Designing a nanobody against a DUF2922 domain-containing protein from Abiotrophia

The target is a DUF2922 domain-containing protein from Abiotrophia, and the sequence here may be one domain of it. The binder is a nanobody of 120 residues.

Target sequence: MAEVKTTKKLDLNFKAADGKSKKISLAHAKDNLDANTVKSAMDTIVAKNIFEKDSVDQYASAKNANMVTRSVEEIYKAEN
Starting nanobody: EVQLVESGGGLVQPGGSLRLSCTTSTSIFRFHIIGWYRQAPGKQRELVASIILGVKIKYADSMKGRFTISRDNARNTVFLEMNNLTTEDTAVYYCNADLTDRGGRNYEYWGQGTQVTVSS

Modelled complex:
């Protein structure tokens, strides 16, 4: 009887104005978020430039969004 | 028609606290981003705090630790609790939200603003 622990997060991937990759990770994202809603959130972040740091636009363009699933199955556990 | 109505602004002494409310005419789950901006006289409008996709909270770096954004989903209300206020926090505070309709069009909404004045 194997127990599998599964977690999900939504990764929003962007590029900064200097070309560096930037990511916003959302834990507890709902499984049924549709692609249009996610795209609109990313486009809004880009358009609003609300995460600027040191006058560099940290989220200059959207790249993609991934739902990342991590599954951990414990196959051995020490008793002491 | 989506409407955002701010309330809770007013006059407060330095070191004081104030709680702003933004009541929306629709479910706050419809907004992929909702939050607070402010504009002081002679300055550009700046982000205070946002809730992204209902789960991620972002604060402007200067507001961390003093301001808290929260929501009451049943009342369709977003709050901004402001603590340890200084005269530099004097501004008009605006509720701002974005949503996407069924056709994929994005709409941005602003409230009318509520004045916060921090003065001795």
């Amino acid at each position: 009887m194997a127990e599998v622990k599964t977690t999900k997060k939504l990764d929003l991937n962007f590029k900064a104005a200097d070309g560096k990759s930037k990511k916003i990770s959302l834990a507890h994202a709902k499984d049924n978020l549709d692609a249009n809603t996610v795209k609109s959130a990313m486009d809004t972040i880009v358009a609003k430039n609300i995460f600027e740091k040191d006058s560099v636009d940290q989220y200059a363009s959207a790249k993609n969004a991934n739902m990342v699933t991590r599954s951990v199955e414990e196959i051995y556990k020490a008793e002491n | 028609e989506v409407q955002l109505v701010e309330s809770g602004g007013g006059l407060v002494q330095p070191g004081g606290s104030l709680r702003l409310s933004c009541t929306t005419s629709t479910s706050i789950f419809r907004f992929h981003i909702i939050g607070w901006y402010r504009q002081a006289p002679g300055k550009q409008r700046e982000l205070v705090a946002s809730i992204i996709l209902g789960v991620k909270i972002k604060y402007a770096d200067s507001m961390k630790g003093r301001f808290t954004i929260s929501r009451d989903n049943a009342r369709n209300t977003v709050f901004l609790e402001m603590n340890n206020l200084t005269t530099e926090d004097t501004a008009v505070y605006y509720c701002n939200a974005d949503l996407t309709d069924r056709g994929g069009r994005n709409y941005e909404y602003w409230g009318q603003g509520t004045q916060v004045t921090v003065s001795s």

Residues are numbered sequentially along each chain, not by an antibody scheme. The site on the target mixes three surfaces. Strand residues L10, L12, L26 and A27 form a greasy area. A helical stretch offers small or polar residues, T37, V38, S40, A41 and T44, then I45 and the positively charged K48. Loop residues A29, I50 and F51 add more hydrophobic surface.

Structures and rankings here all come from computation, not from the bench, so whether any of these designs really binds is unknown. The starting design has no reliably modelled placement on the target. Each candidate below alters the best design so far, and its swaps are kept only if it ranks higher.

1. The first candidate combines I33L in CDR1, L53F in CDR2 and N106P in CDR3. The first two exchange one hydrophobic side chain for another, while the third puts a rigid proline in place of a polar asparagine. No dependable contacts are known for the old residues. The candidate comes out level with the starting design in the prediction, so the start is retained. The new residues have no trustworthy placement either, and the contacts cannot say why nothing moved.

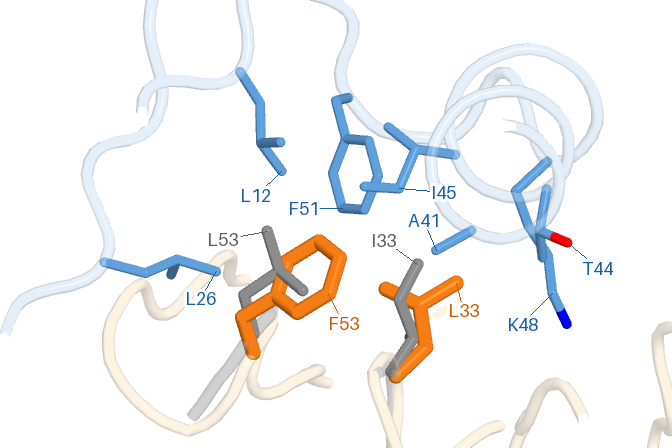
I33L and L53F near target residues L12, L26, A41, T44, I45, K48 and F51, with old side chains gray, new ones orange and target residues blue. These views use one predicted model apiece and draw its polar contacts as dashes; the discussion ignores those that don't recur across predictions.

2. The next candidate makes L53G in CDR2 with D98F and G104L in CDR3. One swap removes a side chain, one trades a negative charge for an aromatic ring, and one adds a greasy side chain where there was none. The old residues again have no reliable contacts. This is a poorer predicted binder than the start, which stays in place. With no credible pose before or after, the three swaps cannot be told apart, and the contacts offer no explanation.

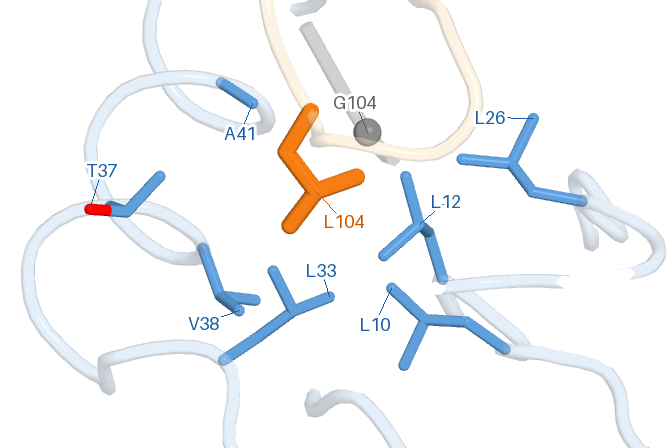
G104L near target residues L10, L12, L26, L33, T37, V38 and A41.

3. Two CDR3 swaps come together here: G104N, which adds a polar side chain, and E108R, which turns a negative charge into a positive one. What the old residues touch is still unresolved. The candidate scores below the start and is set aside. Its own contacts are equally uncertain, so neither swap can be singled out.

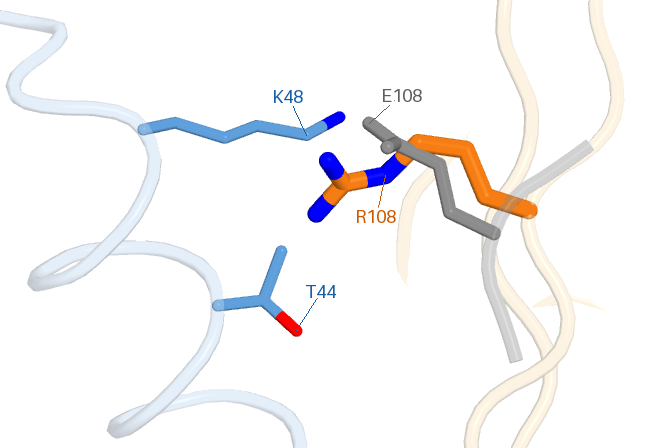
E108R near target residues T44 and K48.

4. This candidate is a single swap in CDR1, H32Y, replacing histidine with the larger tyrosine. The histidine has no reliably modelled contact. The prediction puts the candidate far ahead, and Y32 is carried forward. A usable pose now appears, with Y32 lying against the target's S40, A41 and T44 and hydrogen bonding to T44. A likely reason is that the bigger aromatic side chain covers these small helix residues more fully.

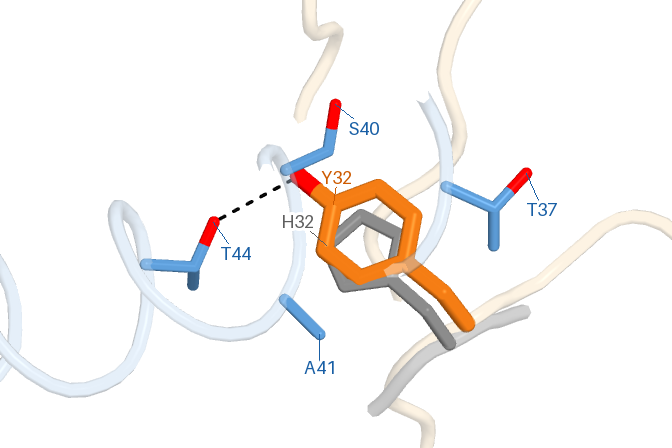
H32Y near target residues T37, S40, A41 and T44.

5. In CDR3, D98Y is tried alone. In the best design so far, the negatively charged D98 forms a salt bridge with the target's positively charged K48. The candidate falls far behind in the prediction, and D98 stays. Y98 has no dependable contacts. Losing the opposite charge facing K48 plausibly hurts in this setting, with the surrounding residues as they are.

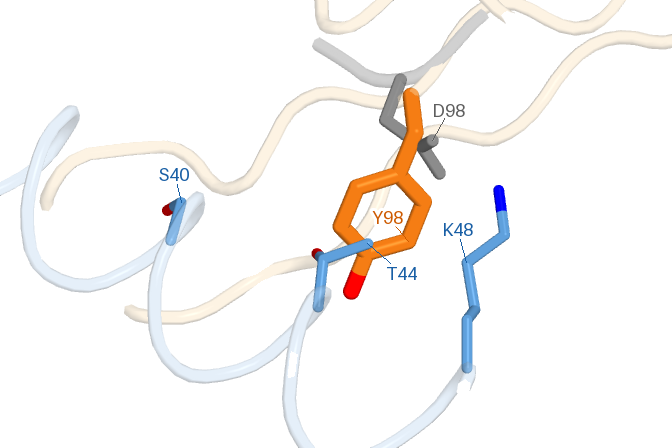
D98Y near target residues S40, T44 and K48.

6. Three swaps arrive together: F29Y in CDR1, and L53Q and K56R in CDR2. Before them, F29 only grazes the target's K30, L53 sits against L26 and A41, and K56 lies along L26 and F51. The result is a much poorer predicted binder, and the best design so far is unchanged. None of the new residues has a reliable contact. Polar glutamine is probably a weaker match than leucine for L26 and A41, but the three effects cannot be separated.

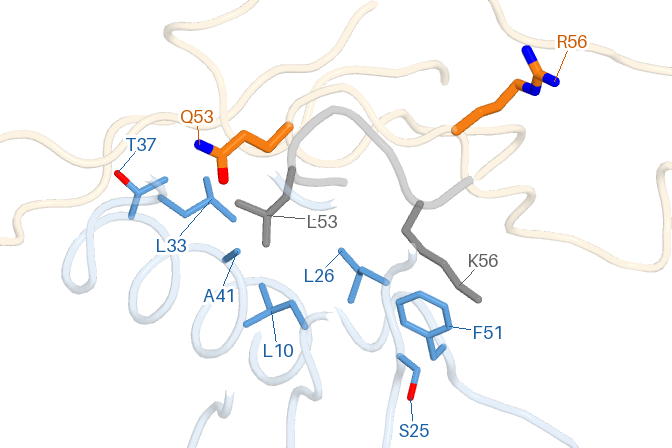
L53Q and K56R near target residues L10, S25, L26, L33, T37, A41 and F51.

7. N106L stands alone in CDR3. The old N106 touches the target's S40 and hydrogen bonds to it. The swap scores far below the best design so far, so asparagine remains. L106 has no trustworthy contact. Leucine's side chain cannot hydrogen bond, which makes it a likely mismatch for a polar serine.

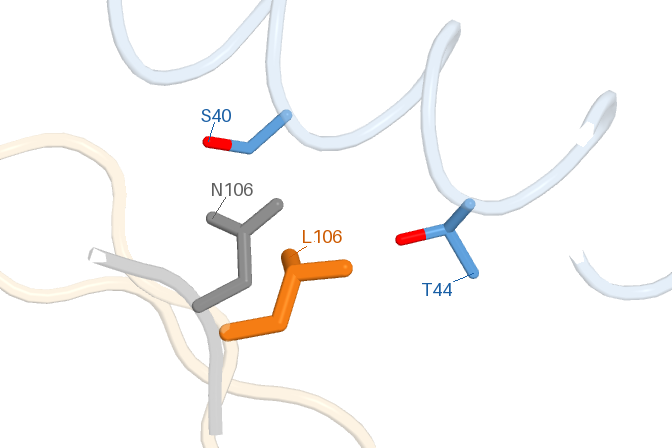
N106L near target residues S40 and T44.

8. Two CDR2 swaps are paired, I52V and Y59L. I52 rests against the target's F51, whereas Y59 has no lasting contact. The pair ranks about even with the best design so far, which is therefore kept without them. V52 now only brushes L26, while L59 reaches F51. Around them, I33 gains A41 but loses I50, L47 gains F51, L53 gains V38, and K56 lets go of L26 and F51. Gains and losses of hydrophobic contact may roughly cancel.

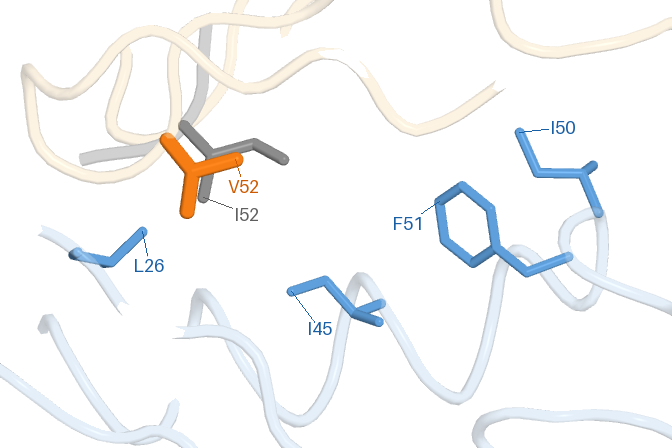
I52V near target residues L26, I45, I50 and F51.

9. This candidate joins L53I and V55M in CDR2 to N106T in CDR3. In the best design so far, L53 covers L26 and A41, V55 sits on L26, and N106 both touches and hydrogen bonds to S40. The prediction drops sharply, and all three old residues stay. None of the replacements has a reliable contact. The first two keep the hydrophobic character and the third stays polar, so side chain shape may matter here, though no single swap can be blamed.

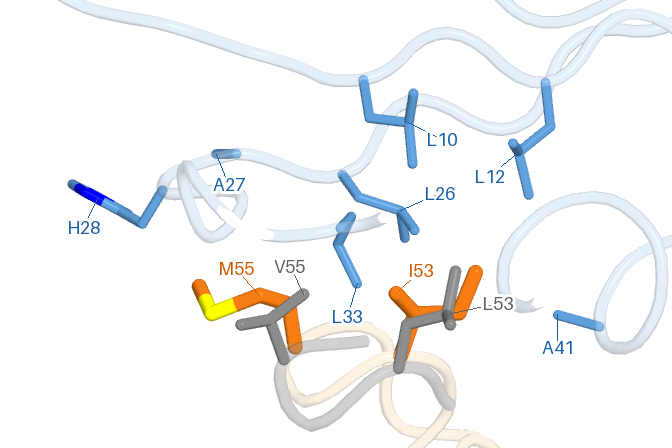
L53I and V55M near target residues L10, L12, L26, A27, H28, L33 and A41.

10. K56W is a lone swap in CDR2, putting a broad aromatic ring where a lysine lies along L26 and F51. It comes out far behind in the prediction, and K56 is retained. Yet W56 still reaches L26 and F51 and adds I24. The losses are elsewhere: I33 and K58 both leave I50, and N106 no longer rests against S40. The bulky ring may gain its own contact at its neighbors' expense.

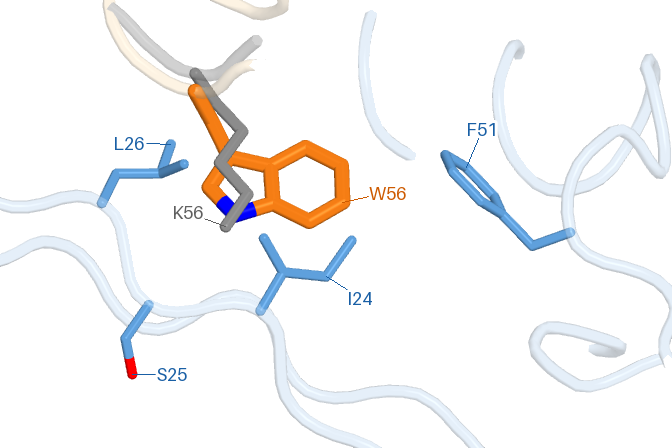
K56W near target residues I24, S25, L26 and F51.

11. Here Y32S in CDR1 joins D98I and N106E in CDR3. The old Y32 lies against S40, A41 and T44 and hydrogen bonds to T44, D98 holds its salt bridge with K48, and N106 hydrogen bonds to S40. The candidate is a far poorer predicted binder, so none of the three is adopted. No reliable contact survives at these positions. The small serine cannot cover what tyrosine covers, and isoleucine has no charge to offer K48, but the shares of the loss are unknown.

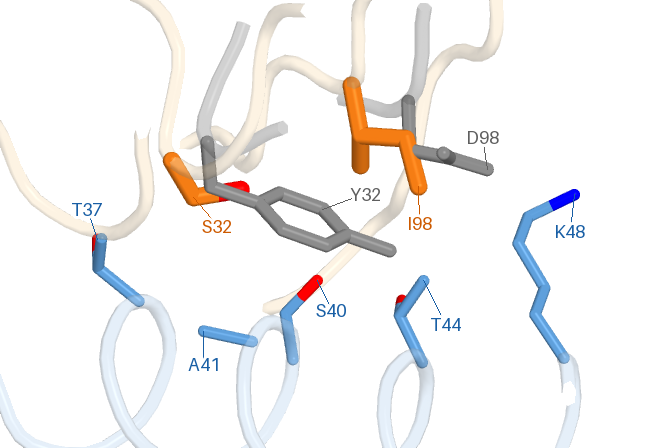
Y32S and D98I near target residues T37, S40, A41, T44 and K48.

12. The next trio is Y32M in CDR1, L53K in CDR2 and N106Y in CDR3. It replaces the tyrosine on S40, A41 and T44, the leucine on L26 and A41, and the asparagine bonded to S40. It ranks far below the best design so far, which stands. The new side chains have no dependable placement. A charged lysine is a doubtful partner for greasy L26, though this trio does not isolate it.

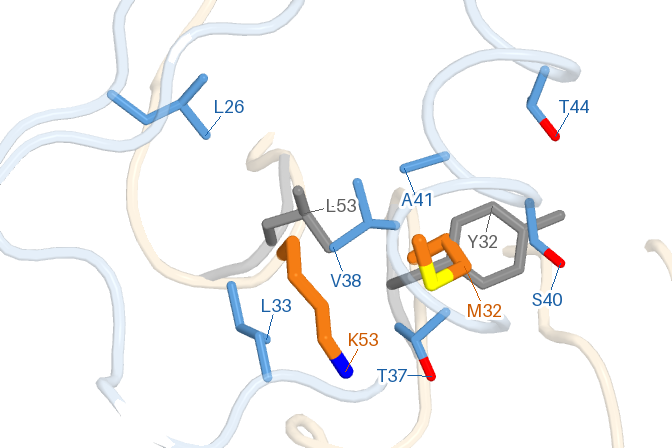
Y32M and L53K near target residues L26, L33, T37, V38, S40, A41 and T44.

13. I52V and Y59L return, now together with D98Y. Beforehand, I52 rests on F51, Y59 has no lasting contact, and D98 pairs with K48. This candidate comes out ahead, and V52, L59 and Y98 all join the best design so far. Y98 lies against T44, K48 and I50, and V52 sits on L26, while L59 has no steady contact. I33 gains A41, L47 gains F51 and L53 gains T37, although K56 loses L26 and F51 and K58 loses I50. D98Y fails alone and the CDR2 pair alone is neutral, so the benefit seems to depend on the combination. The aromatic ring may make up for the lost charge by contact.

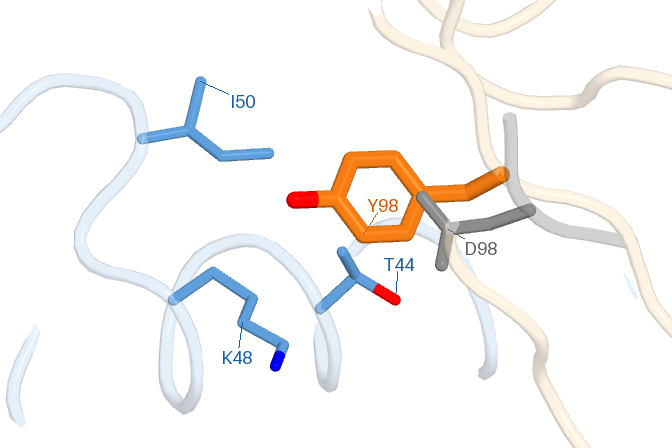
D98Y near target residues T44, K48 and I50.

14. Two more CDR2 swaps come as a pair, S50L and I57V. The binder's S50 has no steady contact, and I57 touches the target's F51. The pair is a better predicted binder, and both residues are carried forward. L50 now rests against I50 and F51, and V57 keeps its hold on F51. A greasy leucine suits that hydrophobic loop better than serine, a plausible reason, although the pair was not split.

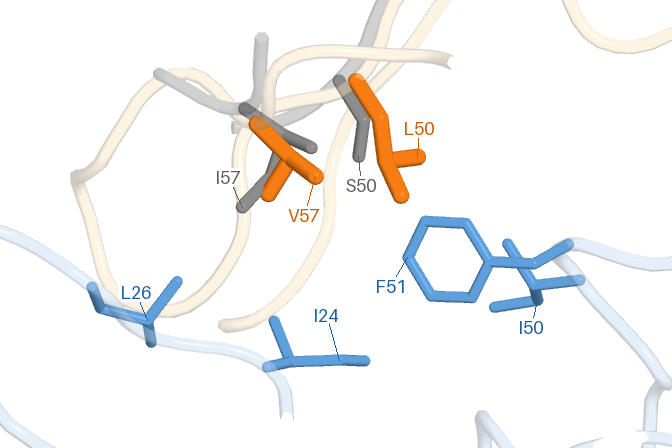
S50L and I57V near target residues I24, L26, I50 and F51.

15. F29S, in CDR1, replaces a large aromatic residue with a small polar one. F29 has no steady target contact in the best design so far. The swap makes no real difference to the ranking, and F29 is kept. S29 has no steady contact either, which fits a position lying outside the interface.

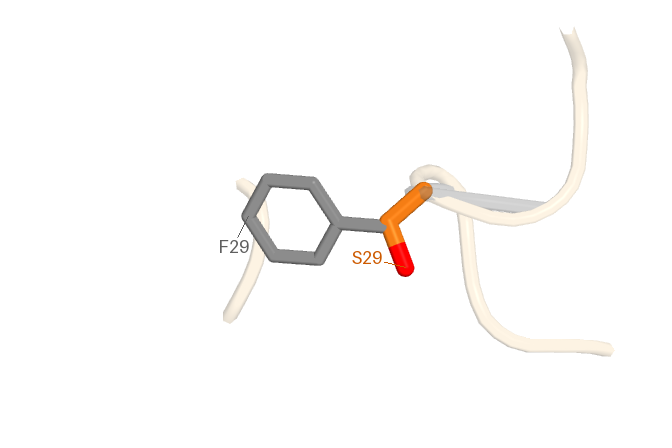
F29S, with no target residue close enough to be drawn.

16. Y32K in CDR1 is paired with Y98S in CDR3. The first tyrosine covers S40, A41 and T44 and hydrogen bonds to T44, and the second lies against T44 and K48. The prediction falls a long way, and both tyrosines stay. K32 merely grazes S40, while S98 hydrogen bonds to K48. I33 gains K48 but loses I50, V52 gains I45, V57 gains I24, L50 loses F51, and L53 loses T37. Giving up two broad aromatic side chains is a likely cost, but the pair does not show which matters more.

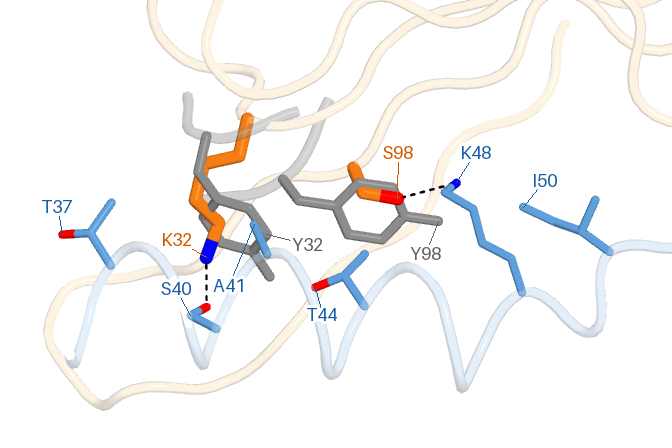
Y32K and Y98S near target residues T37, S40, A41, T44, K48 and I50.

17. Y32H, V52I and Y98D together bring back three residues from the starting design. They replace the tyrosine on S40, A41 and T44, the valine on L26, and the tyrosine on T44 and K48. The candidate scores below the best design so far, so the swaps are dropped. Many contacts persist: H32 keeps S40, A41 and the hydrogen bond to T44, I52 touches L26 and I45, and D98 touches T44 and regains its salt bridge with K48. Y37 also reaches I50, and N96 hydrogen bonds to K48. However, I33 loses A41 and I50, and L53 loses T37, so the weaker hydrophobic contact nearby may outweigh the regained charge pair.

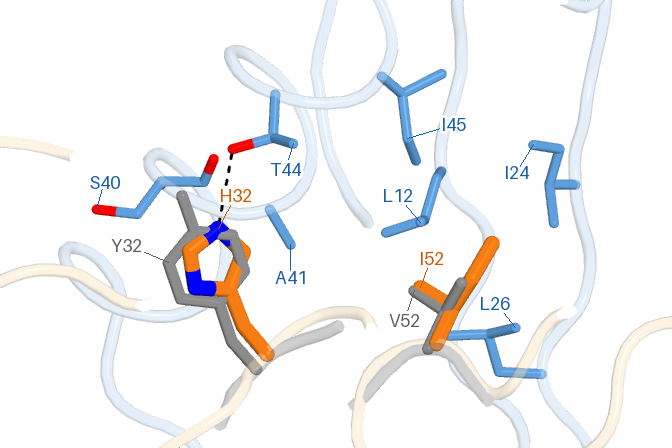
Y32H and V52I near target residues L12, I24, L26, S40, A41, T44 and I45.

The overall best is the candidate from paragraph 14. It differs from the start by H32Y, S50L, I52V, I57V, Y59L and D98Y, and it ranks far better, with a moderately confident predicted interface.

Final nanobody: EVQLVESGGGLVQPGGSLRLSCTTSTSIFRFYIIGWYRQAPGKQRELVALIVLGVKVKLADSMKGRFTISRDNARNTVFLEMNNLTTEDTAVYYCNAYLTDRGGRNYEYWGQGTQVTVSS

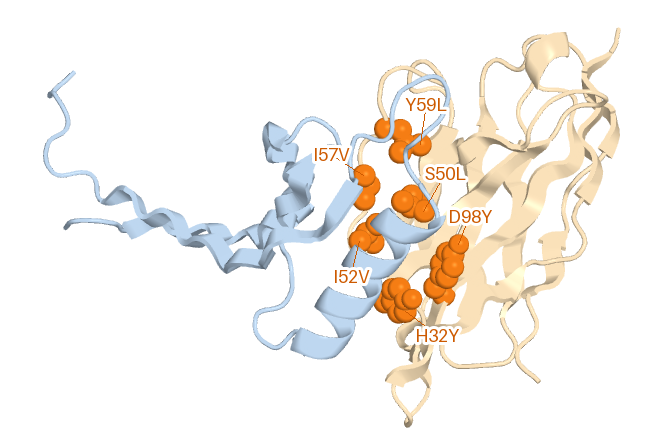
The whole final complex, with the target pale blue, the binder pale orange and the side chains that differ from the start shown as orange spheres.

What this target wants from a binder

The predictions favor a broad aromatic residue at binder position 32, set against the target's S40, A41 and T44. Tyrosine is the clearest case, because H32Y alone brought a large gain. Serine, methionine, lysine and histidine all appeared in candidates that ranked lower, though always alongside other swaps.

CDR2 should present a mostly hydrophobic face. In the final model, L50, V57 and L59 meet the target's F51, helped by L47 from the framework, while V52, L53 and V55 cover L26. Leucine at 53 looks like a sound choice, but its replacements were never tested alone. K56 is best not replaced by tryptophan, which reached the target yet ranked far worse.

In CDR3, asparagine at 106 suits S40. Leucine there did badly on its own, while threonine, glutamate and tyrosine appeared only in losing combinations. Near K48, E108 supplies a salt bridge in the final model. Position 98 depends on its surroundings: aspartate was favored early, and tyrosine once the CDR2 changes came with it. Position 29 seems free to vary, at least to serine.

The main things to avoid are polar or charged side chains facing L26, bulk that disturbs neighboring contacts, and judging a swap as if its surroundings did not matter.